# Fitting a minibinder to ribosomal protein uS8

Let's begin with the surface our binder covers, a patch of helices, strands and loops where tyrosines lie among lysines and other polar side chains. It belongs to bacterial uS8, a protein of the small ribosomal subunit.

Here is the target: MIIDPIGDLLTRVRNAYLSRKIEVKVPYSKIKEDISKILKKNKYISDFEVVDEGNNKKSILLKLNDVRVTKYIPTLTRISKPGQRIYVGARDIKKSRNGHGIYIISTPKGVITGYEARSLNVGGELLCEVY

And here is the starting design, a helical minibinder of 86 residues: PSPLARALRDLIEALEEGRDPRDARDRFLRAKDAHVREYGDELADIHDYGAGQFNVVKRLGRDPEPEQRAYVRDHARELLAEVEAQ

The predicted pose of the binder on its target:
Amino acid sequence: MIIDPIGDLLTRVRNAYLSRKIEVKVPYSKIKEDISKILKKNKYISDFEVVDEGNNKKSILLKLNDVRVTKYIPTLTRISKPGQRIYVGARDIKKSRNGHGIYIISTPKGVITGYEARSLNVGGELLCEVY
Amino acid sequence: PSPLARALRDLIEALEEGRDPRDARDRFLRAKDAHVREYGDELADIHDYGAGQFNVVKRLGRDPEPEQRAYVRDHARELLAEVEAQ
């Protein structure tokens, strides 16, 4: 069975927020770690850490914002999917929600936000939007 | 100081003093929008740094709970430091 690890990450974060959980654990991958860094930097989550599970297996423990304090649950939308990849050029990257959200893009310079990609003049695969 | 820095200072002050933050909230939201428009293709560090915080600020009411005041104040201070370092 083919699994969409980015979609799985976004779904688990969304479900954890809707259930008012303070954290959620997902299986490790580099792409998920890179996305988690962006989510933390942009305050969509409070923190994350990579947890060694033994037997060469790792997990990412994402620490969520306290919705009671923030009064806000992020929306996390998968854009590019294994069955339908979406690519954008640097000049075609648009503002998420008129600047109130972010796009996350996989580029030759790494996994970065849409604004970073425009600033570096690189395009890539449009992974998701968070707002 | 820049319009964005002034708006952040005003927001922080209102939150610290226990005042109704809605006027400072609105000035910050407008200053952020103007900053994003002004910097266009060159703005990545400021725009992205505050994106999630922006959605929390939008939801500030007349009398936010102390925990929400502290949360927004602390993150506004972080953003202000980044803006002033530019």

The binder's third helix makes much of the contact, flanked by its second and fourth. We compare each candidate with the baseline, the best design so far, and keep its edits only if it does better. All structures and binding effects here are computed, and none has been tested in an experiment.

## Helix 3 and its flanks

We start with L43A/H75F. The binder's loop residue L43 rests on target Y115, and H75, in helix 4, lies against target K43. Predicted affinity is about the same, so the baseline stays. Neither new side chain keeps a steady contact, and binder F54 leaves target H100, which suggests these contacts are dispensable in this pose.

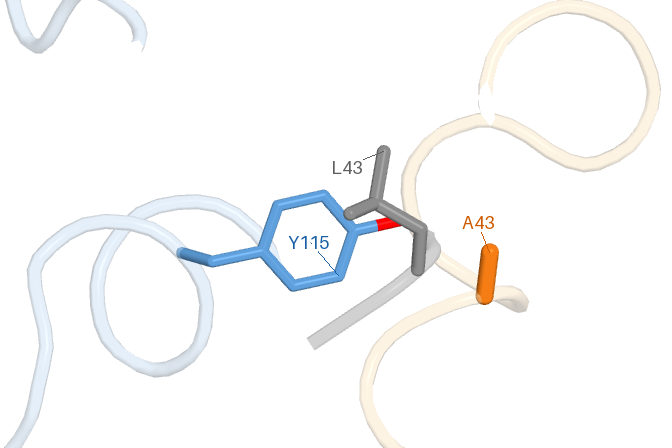
L43A is shown near target Y115, with the old side chain in gray, the new one in orange and target residues in blue. Only one of the repeated predictions is pictured each time, with dashes for its possible hydrogen bonds; the text counts only contacts that most of the models share.

Next comes V36M/L43F/A44S/V56E. In helix 2, V36 touches target K95, while L43 meets target Y115. In helix 3, A44 grazes target E116 and S119, and V56 sits on target T70. Predicted affinity decreases sharply, and no reliable pose emerges. Putting a charge where valine packed may be costly, but any of the edits could be responsible.

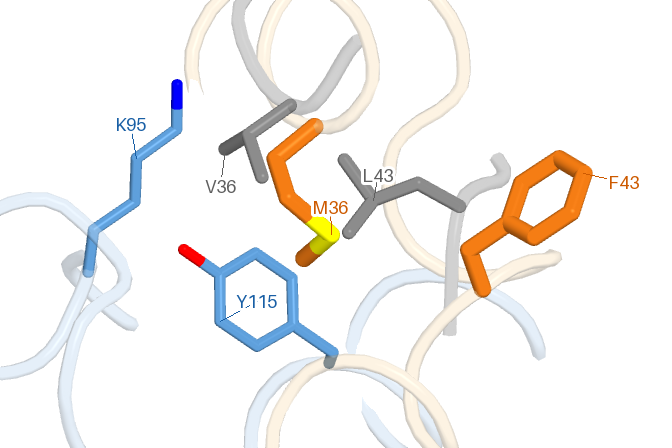
V36M/L43F is laid onto the earlier pose, beside target K95 and Y115.

Y49Q/A51F edits helix 3, where Y49 leans on target K41 and A51 on target Y44. This candidate is predicted to bind about as tightly as the baseline. Q49 only brushes the target, F51 finds no steady partner, and binder R59 leaves target Y72. New hydrogen bonds may compensate, from binder D33 to target H100 and from the backbone of binder I46 to target Y115.

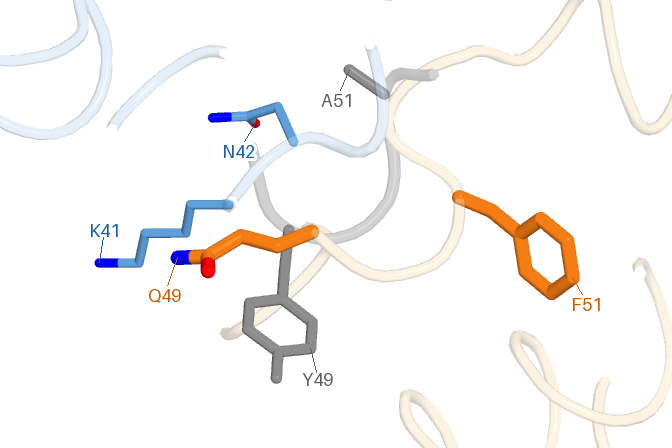
Y49Q/A51F appears with target K41 and N42, the old binder laid onto the new pose.

Now take A44R/A51M/E67Y/H75E. A44 lies at the fringe of target E116 and S119, while A51, E67 and H75 touch target Y44, V69 and K43, respectively. The candidate is predicted to bind far more weakly. It has no dependable pose, so crowding from the two enlarged alanine positions is only a guess.

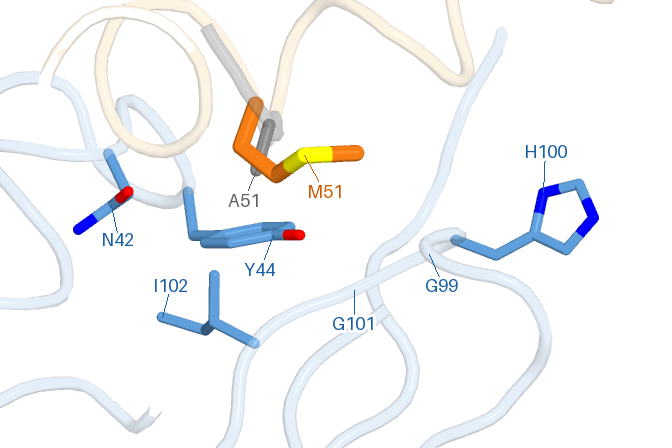
A51M is shown among target N42, Y44, H100 and I102.

V36W/V56W replaces the valines that contact target K95 and T70. Predicted affinity decreases steeply, and the binder cannot be placed with confidence. Tryptophan may be too bulky for one site or both.

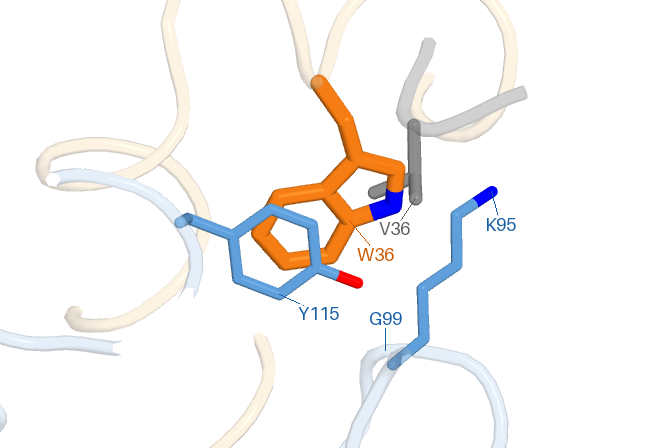
V36W is laid onto the earlier pose, near target K95, G99 and Y115.

## Polar contacts around target T113 and H100

Consider D41G/D48Q/F54A/N55L. The loop residue D41 skims target S119, and D48 hydrogen-bonds to target T113, close to the like charge of target E116. F54 rests on target H100, while N55 hydrogen-bonds to that residue's backbone and to target Y72. Predicted affinity holds level. Q48 now hydrogen-bonds to target E116 and L55 lies against target Y72 and Y131, but G41 and A54 make little or no contact. Gains and losses may cancel.

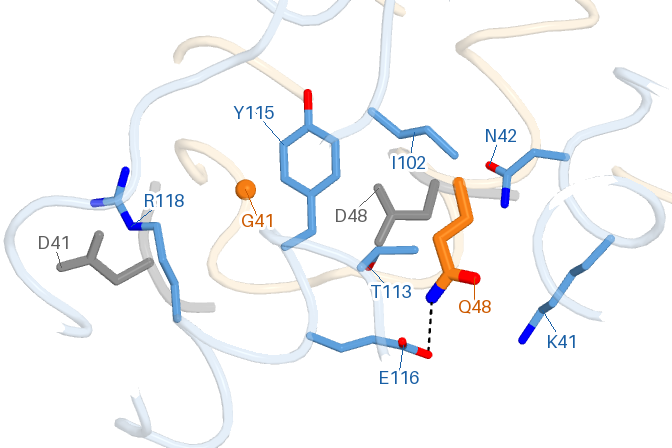
D41G/D48Q is shown with target K41, T113, Y115 and E116.

In D33S/E78M, we edit D33 of helix 2, which just reaches target H100, and E78 of helix 4, which forms a salt bridge with target K43. There is little change in predicted affinity. S33 gains a hydrogen bond to H100 while M78 gives up the bridge, plausibly an even trade.

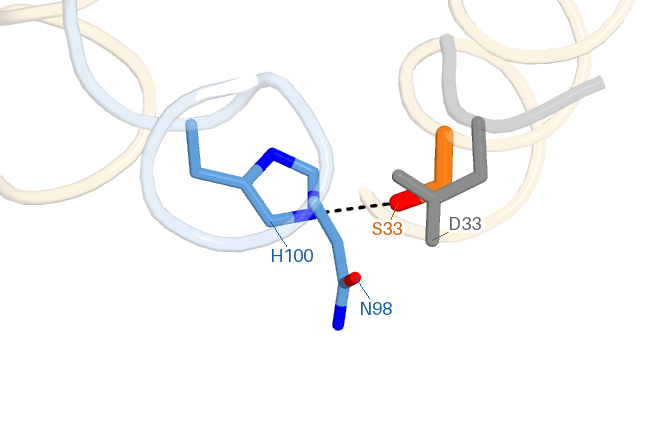
D33S appears beside target N98 and H100.

What about D48Q alone, replacing the aspartate next to target T113 and E116? Predicted affinity increases, and this becomes our baseline. The pose shifts: Q48 makes a backbone hydrogen bond with target K43, and binder D41 meets target Y115, while binder F54, H75 and E78 lose contacts. Relief of repulsion from E116 may help in this setting, though the same edit brought no net gain alongside others.

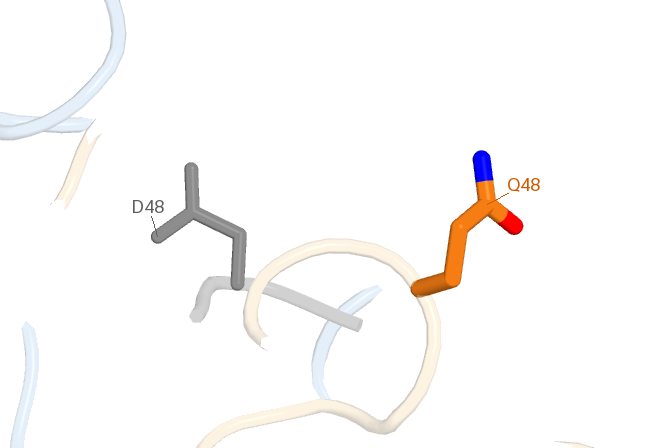
D48Q is shown with the old binder laid onto the new pose.

## Beside target K95 and K71

V36R changes the helix 2 valine that lies against target K95. The candidate is predicted to bind more weakly. R36 touches target G99 instead, and binder Q48 loses its backbone hydrogen bond, although binder F54 and H75 regain their contacts. Valine probably suits the lysine's hydrocarbon stem better than another positive charge does.

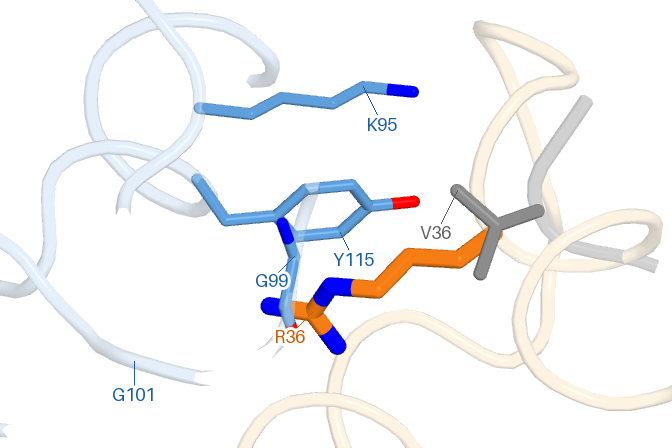
V36R is shown with target K95, G99, G101 and Y115.

With A51K/E65Y, we alter A51, against target Y44, and the loop residue E65, which forms a salt bridge with target K71. Predicted affinity decreases greatly, leaving no trustworthy pose. The long, charged lysine could fit poorly, or the missing bridge could matter.

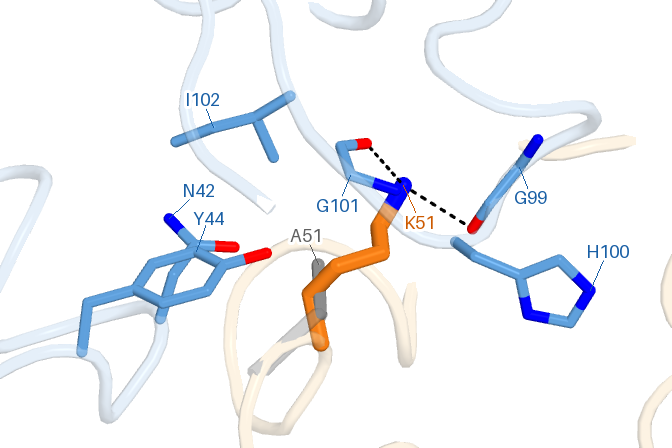
A51K appears among target N42, Y44, H100 and I102.

R59I edits a helix 3 arginine that lies along target K71 and Y72. We see a large decrease in predicted affinity. I59 keeps only K71, the pose shifts, and binder Q48, G52 and N55 each lose a hydrogen bond, despite renewed helix 4 contacts with target K43. Arginine's reach may help hold this pose together.

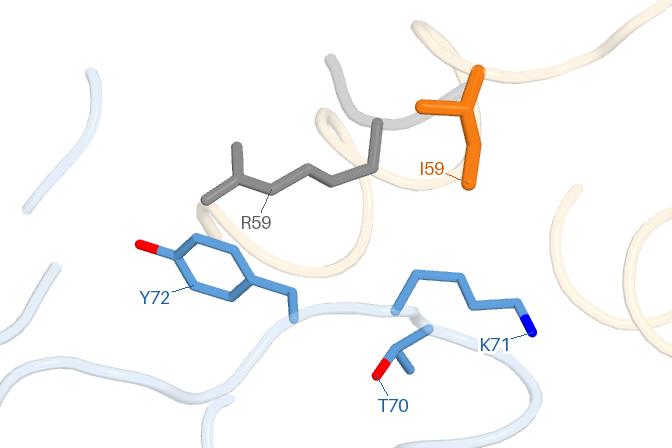
R59I is shown beside target T70, K71 and Y72.

## The middle of helix 3

Our next candidate is H47D/G50L/Q53W/V56H. H47 and G50 lightly touch the target around K41, Q53 meets target K43, and V56 rests on target T70 and Y72. It is predicted to bind much more weakly, and no convincing pose is found. Every candidate replacing V56 has lost its pose, though always with other edits present.

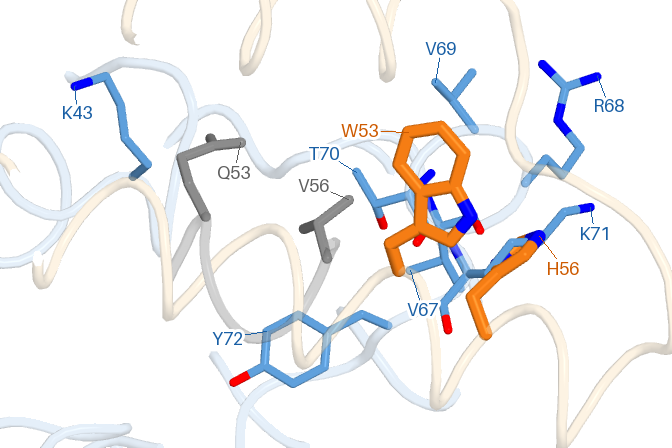
Q53W/V56H is laid onto the earlier pose, near target K43, T70 and Y72.

Now try G52F/F54Y. G52 shares a backbone-to-backbone hydrogen bond with target N42, and F54 only grazes target H100. This candidate is predicted to bind more tightly, so both edits join D48Q in the baseline. In a shifted pose, F52 nestles against target K43, Y44 and Y72. Binder Y54 and A51 contact target H100, and binder D33 hydrogen-bonds to it. An aromatic ring between tyrosines is an appealing explanation, but the two edits are not tested separately.

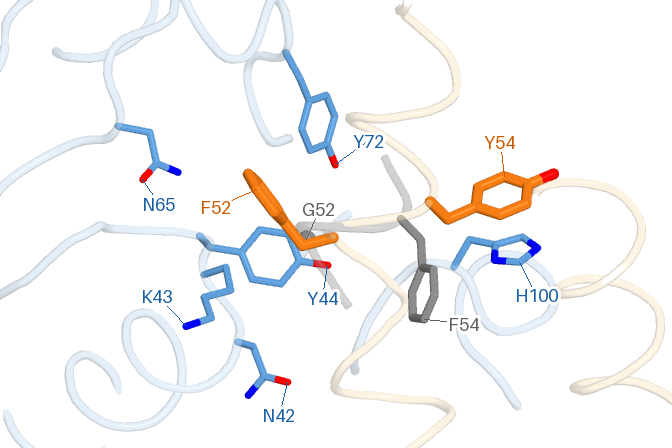
G52F/F54Y is shown with target K43, Y44, Y72 and H100.

Then comes K32I/A51V/Y54L/R59M. K32, in helix 2, brushes target G99 and H100, and A51 sits on target H100 and G101. Y54 also touches H100, and R59 spans target K71 and Y72. Predicted affinity decreases sharply. The pose moves, I32 and L54 have no steady partners, and binder D33, V36 and Q48 lose contacts, although V51 and F52 gain some. M59 keeps only K71, as isoleucine did, so losing arginine may again contribute.

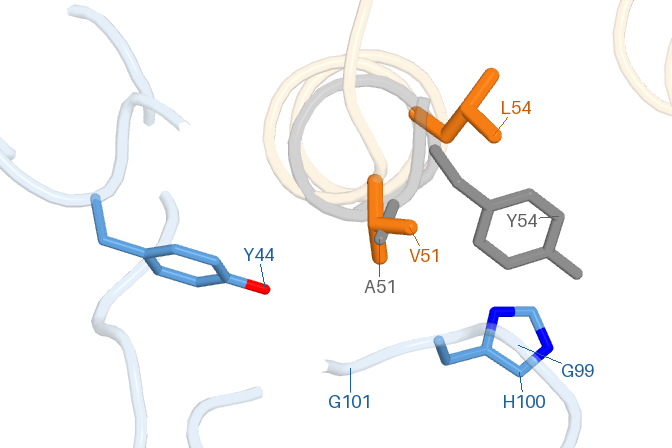
A51V/Y54L appears with target Y44, G99, H100 and G101.

## Helix 4 and its neighbors

Y54F/H75Y edits the residues resting on target H100 and K43, respectively. Here predicted affinity decreases. F54 still touches H100, but Y75 has no steady contact, binder E78 loses its salt bridge to K43, and binder V36 leaves target K95. Disruption around K43 is a plausible cause, though the missing hydroxyl at binder position 54 may also count.

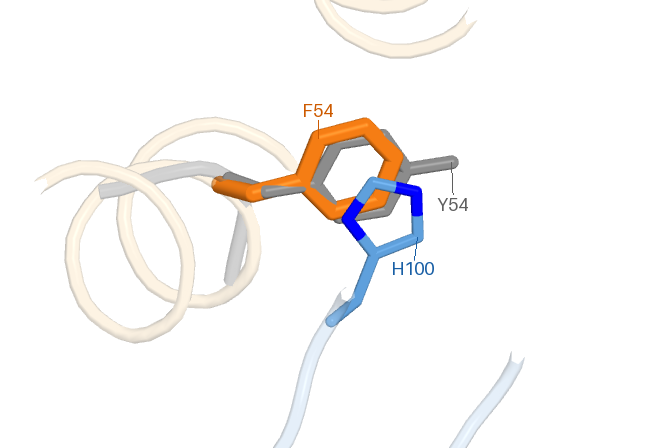
Y54F is shown beside target H100.

In K32G/D41N/A51S/Y71F, K32 starts at the edge of target G99 and H100, and D41 on target R118. A51 contacts target H100 and G101, while Y71, in helix 4, covers target V69 and T70. The candidate is predicted to bind more weakly. G32 has no steady contact and binder Q48 leaves target Y115, yet N41 adds target K95, S51 hydrogen-bonds to target Y44, and F71 keeps its partners. The contacts don't clearly explain this loss.

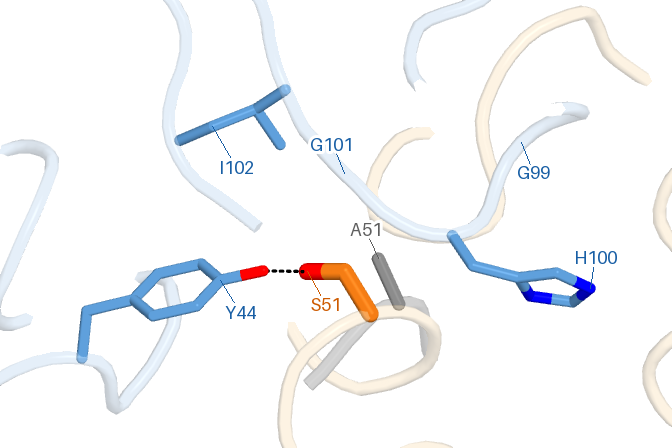
A51S appears among target Y44, H100, G101 and I102.

Take Q53L/H75L. In this baseline Q53 has no lasting target contact, and H75 lies against target K43. Predicted affinity increases, and we carry both edits forward. L53 remains without a partner and L75 still meets K43, so the contacts offer no clear reason. Leucine might fit the lysine's stem better, or favor the binder's helices.

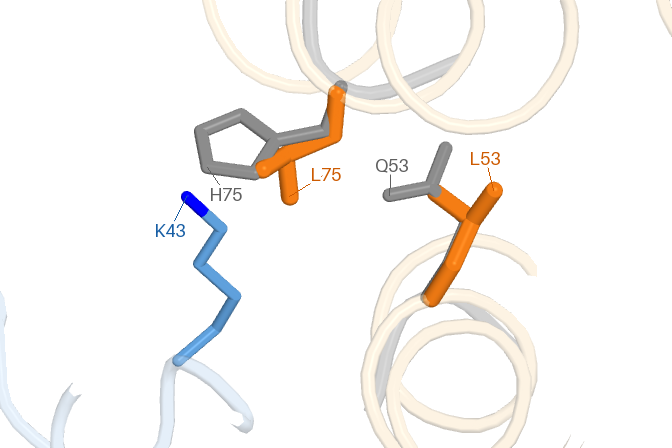
Q53L/H75L is shown with target K43.

## From the binder's loop into helix 3

Now consider G40P/Q48D/Y49R/N55H. The loop residue G40 skims target K95 and Y115, and Q48 hydrogen-bonds to target T113 while touching target E116. Y49 rests on target K43, and N55 contacts target Y72 and hydrogen-bonds to the backbone of target H100. The candidate is predicted to bind more tightly and becomes the baseline.

H55 keeps that hydrogen bond and fits against target Y72, H100 and Y131. D48 bonds to T113 and touches target I102 and Y115, while P40 and R49 make only glancing contact. Histidine's broader packing or a loop stiffened by proline may help. Notice that aspartate returns, still near target E116: either the preference at binder position 48 depends on the pose, or the other edits outweigh its cost.

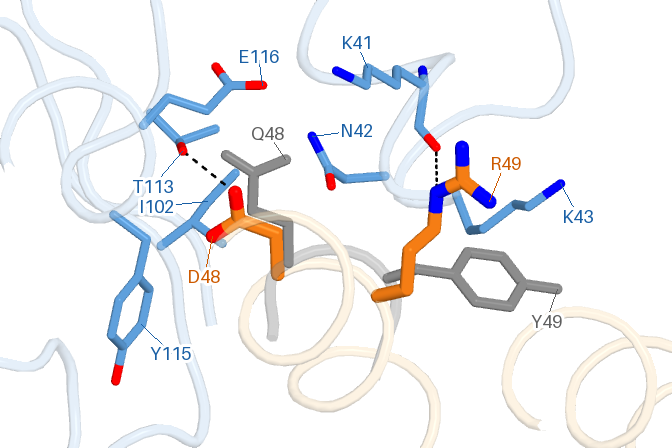
Q48D/Y49R is shown with target K41, I102, T113, Y115 and E116.

## The whole interface

That candidate is the overall best, and it is predicted to bind far more tightly than the starting design. Its net edits are G40P/Y49R/G52F/Q53L/F54Y/N55H/H75L.

Here is its sequence: PSPLARALRDLIEALEEGRDPRDARDRFLRAKDAHVREYPDELADIHDRGAFLYHVVKRLGRDPEPEQRAYVRDLARELLAEVEAQ

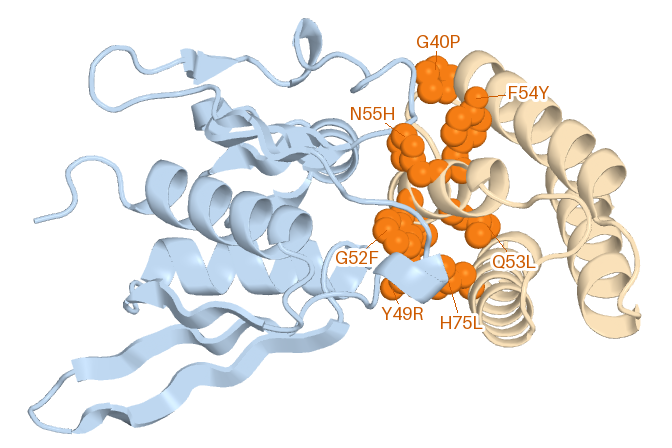
The final complex shows the target in pale blue and the binder in pale orange, with side chains that differ from the start as orange spheres.

So what does this target want? The predictions favor rings along the binder's third helix: F52 against target Y44 and Y72, Y54 on target H100, and H55 reaching target Y131 while hydrogen-bonding to the H100 backbone. These arrive in combined edits, so their individual worth is uncertain. Single edits support a compact, nonpolar V36 beside target K95 and a long arginine at binder position 59 beside target K71.

Around that center, the favored design places L75 and E78 at target K43, offering both hydrophobic packing and an opposite charge. Binder Y71 covers target V69 and T70, and binder D41 and D45 form salt bridges with target R118 and K41. At binder position 48, near target T113, either glutamine or aspartate can serve, depending on the surroundings.

The predictions argue against arginine at binder position 36 and against shorter hydrophobic replacements for R59. More tentatively, they favor keeping V56 and the small A51, since no candidate that replaces either improves, although one with F51 holds level. They also caution against judging an edit by new contacts alone, because a local gain can come with a shifted pose and losses elsewhere.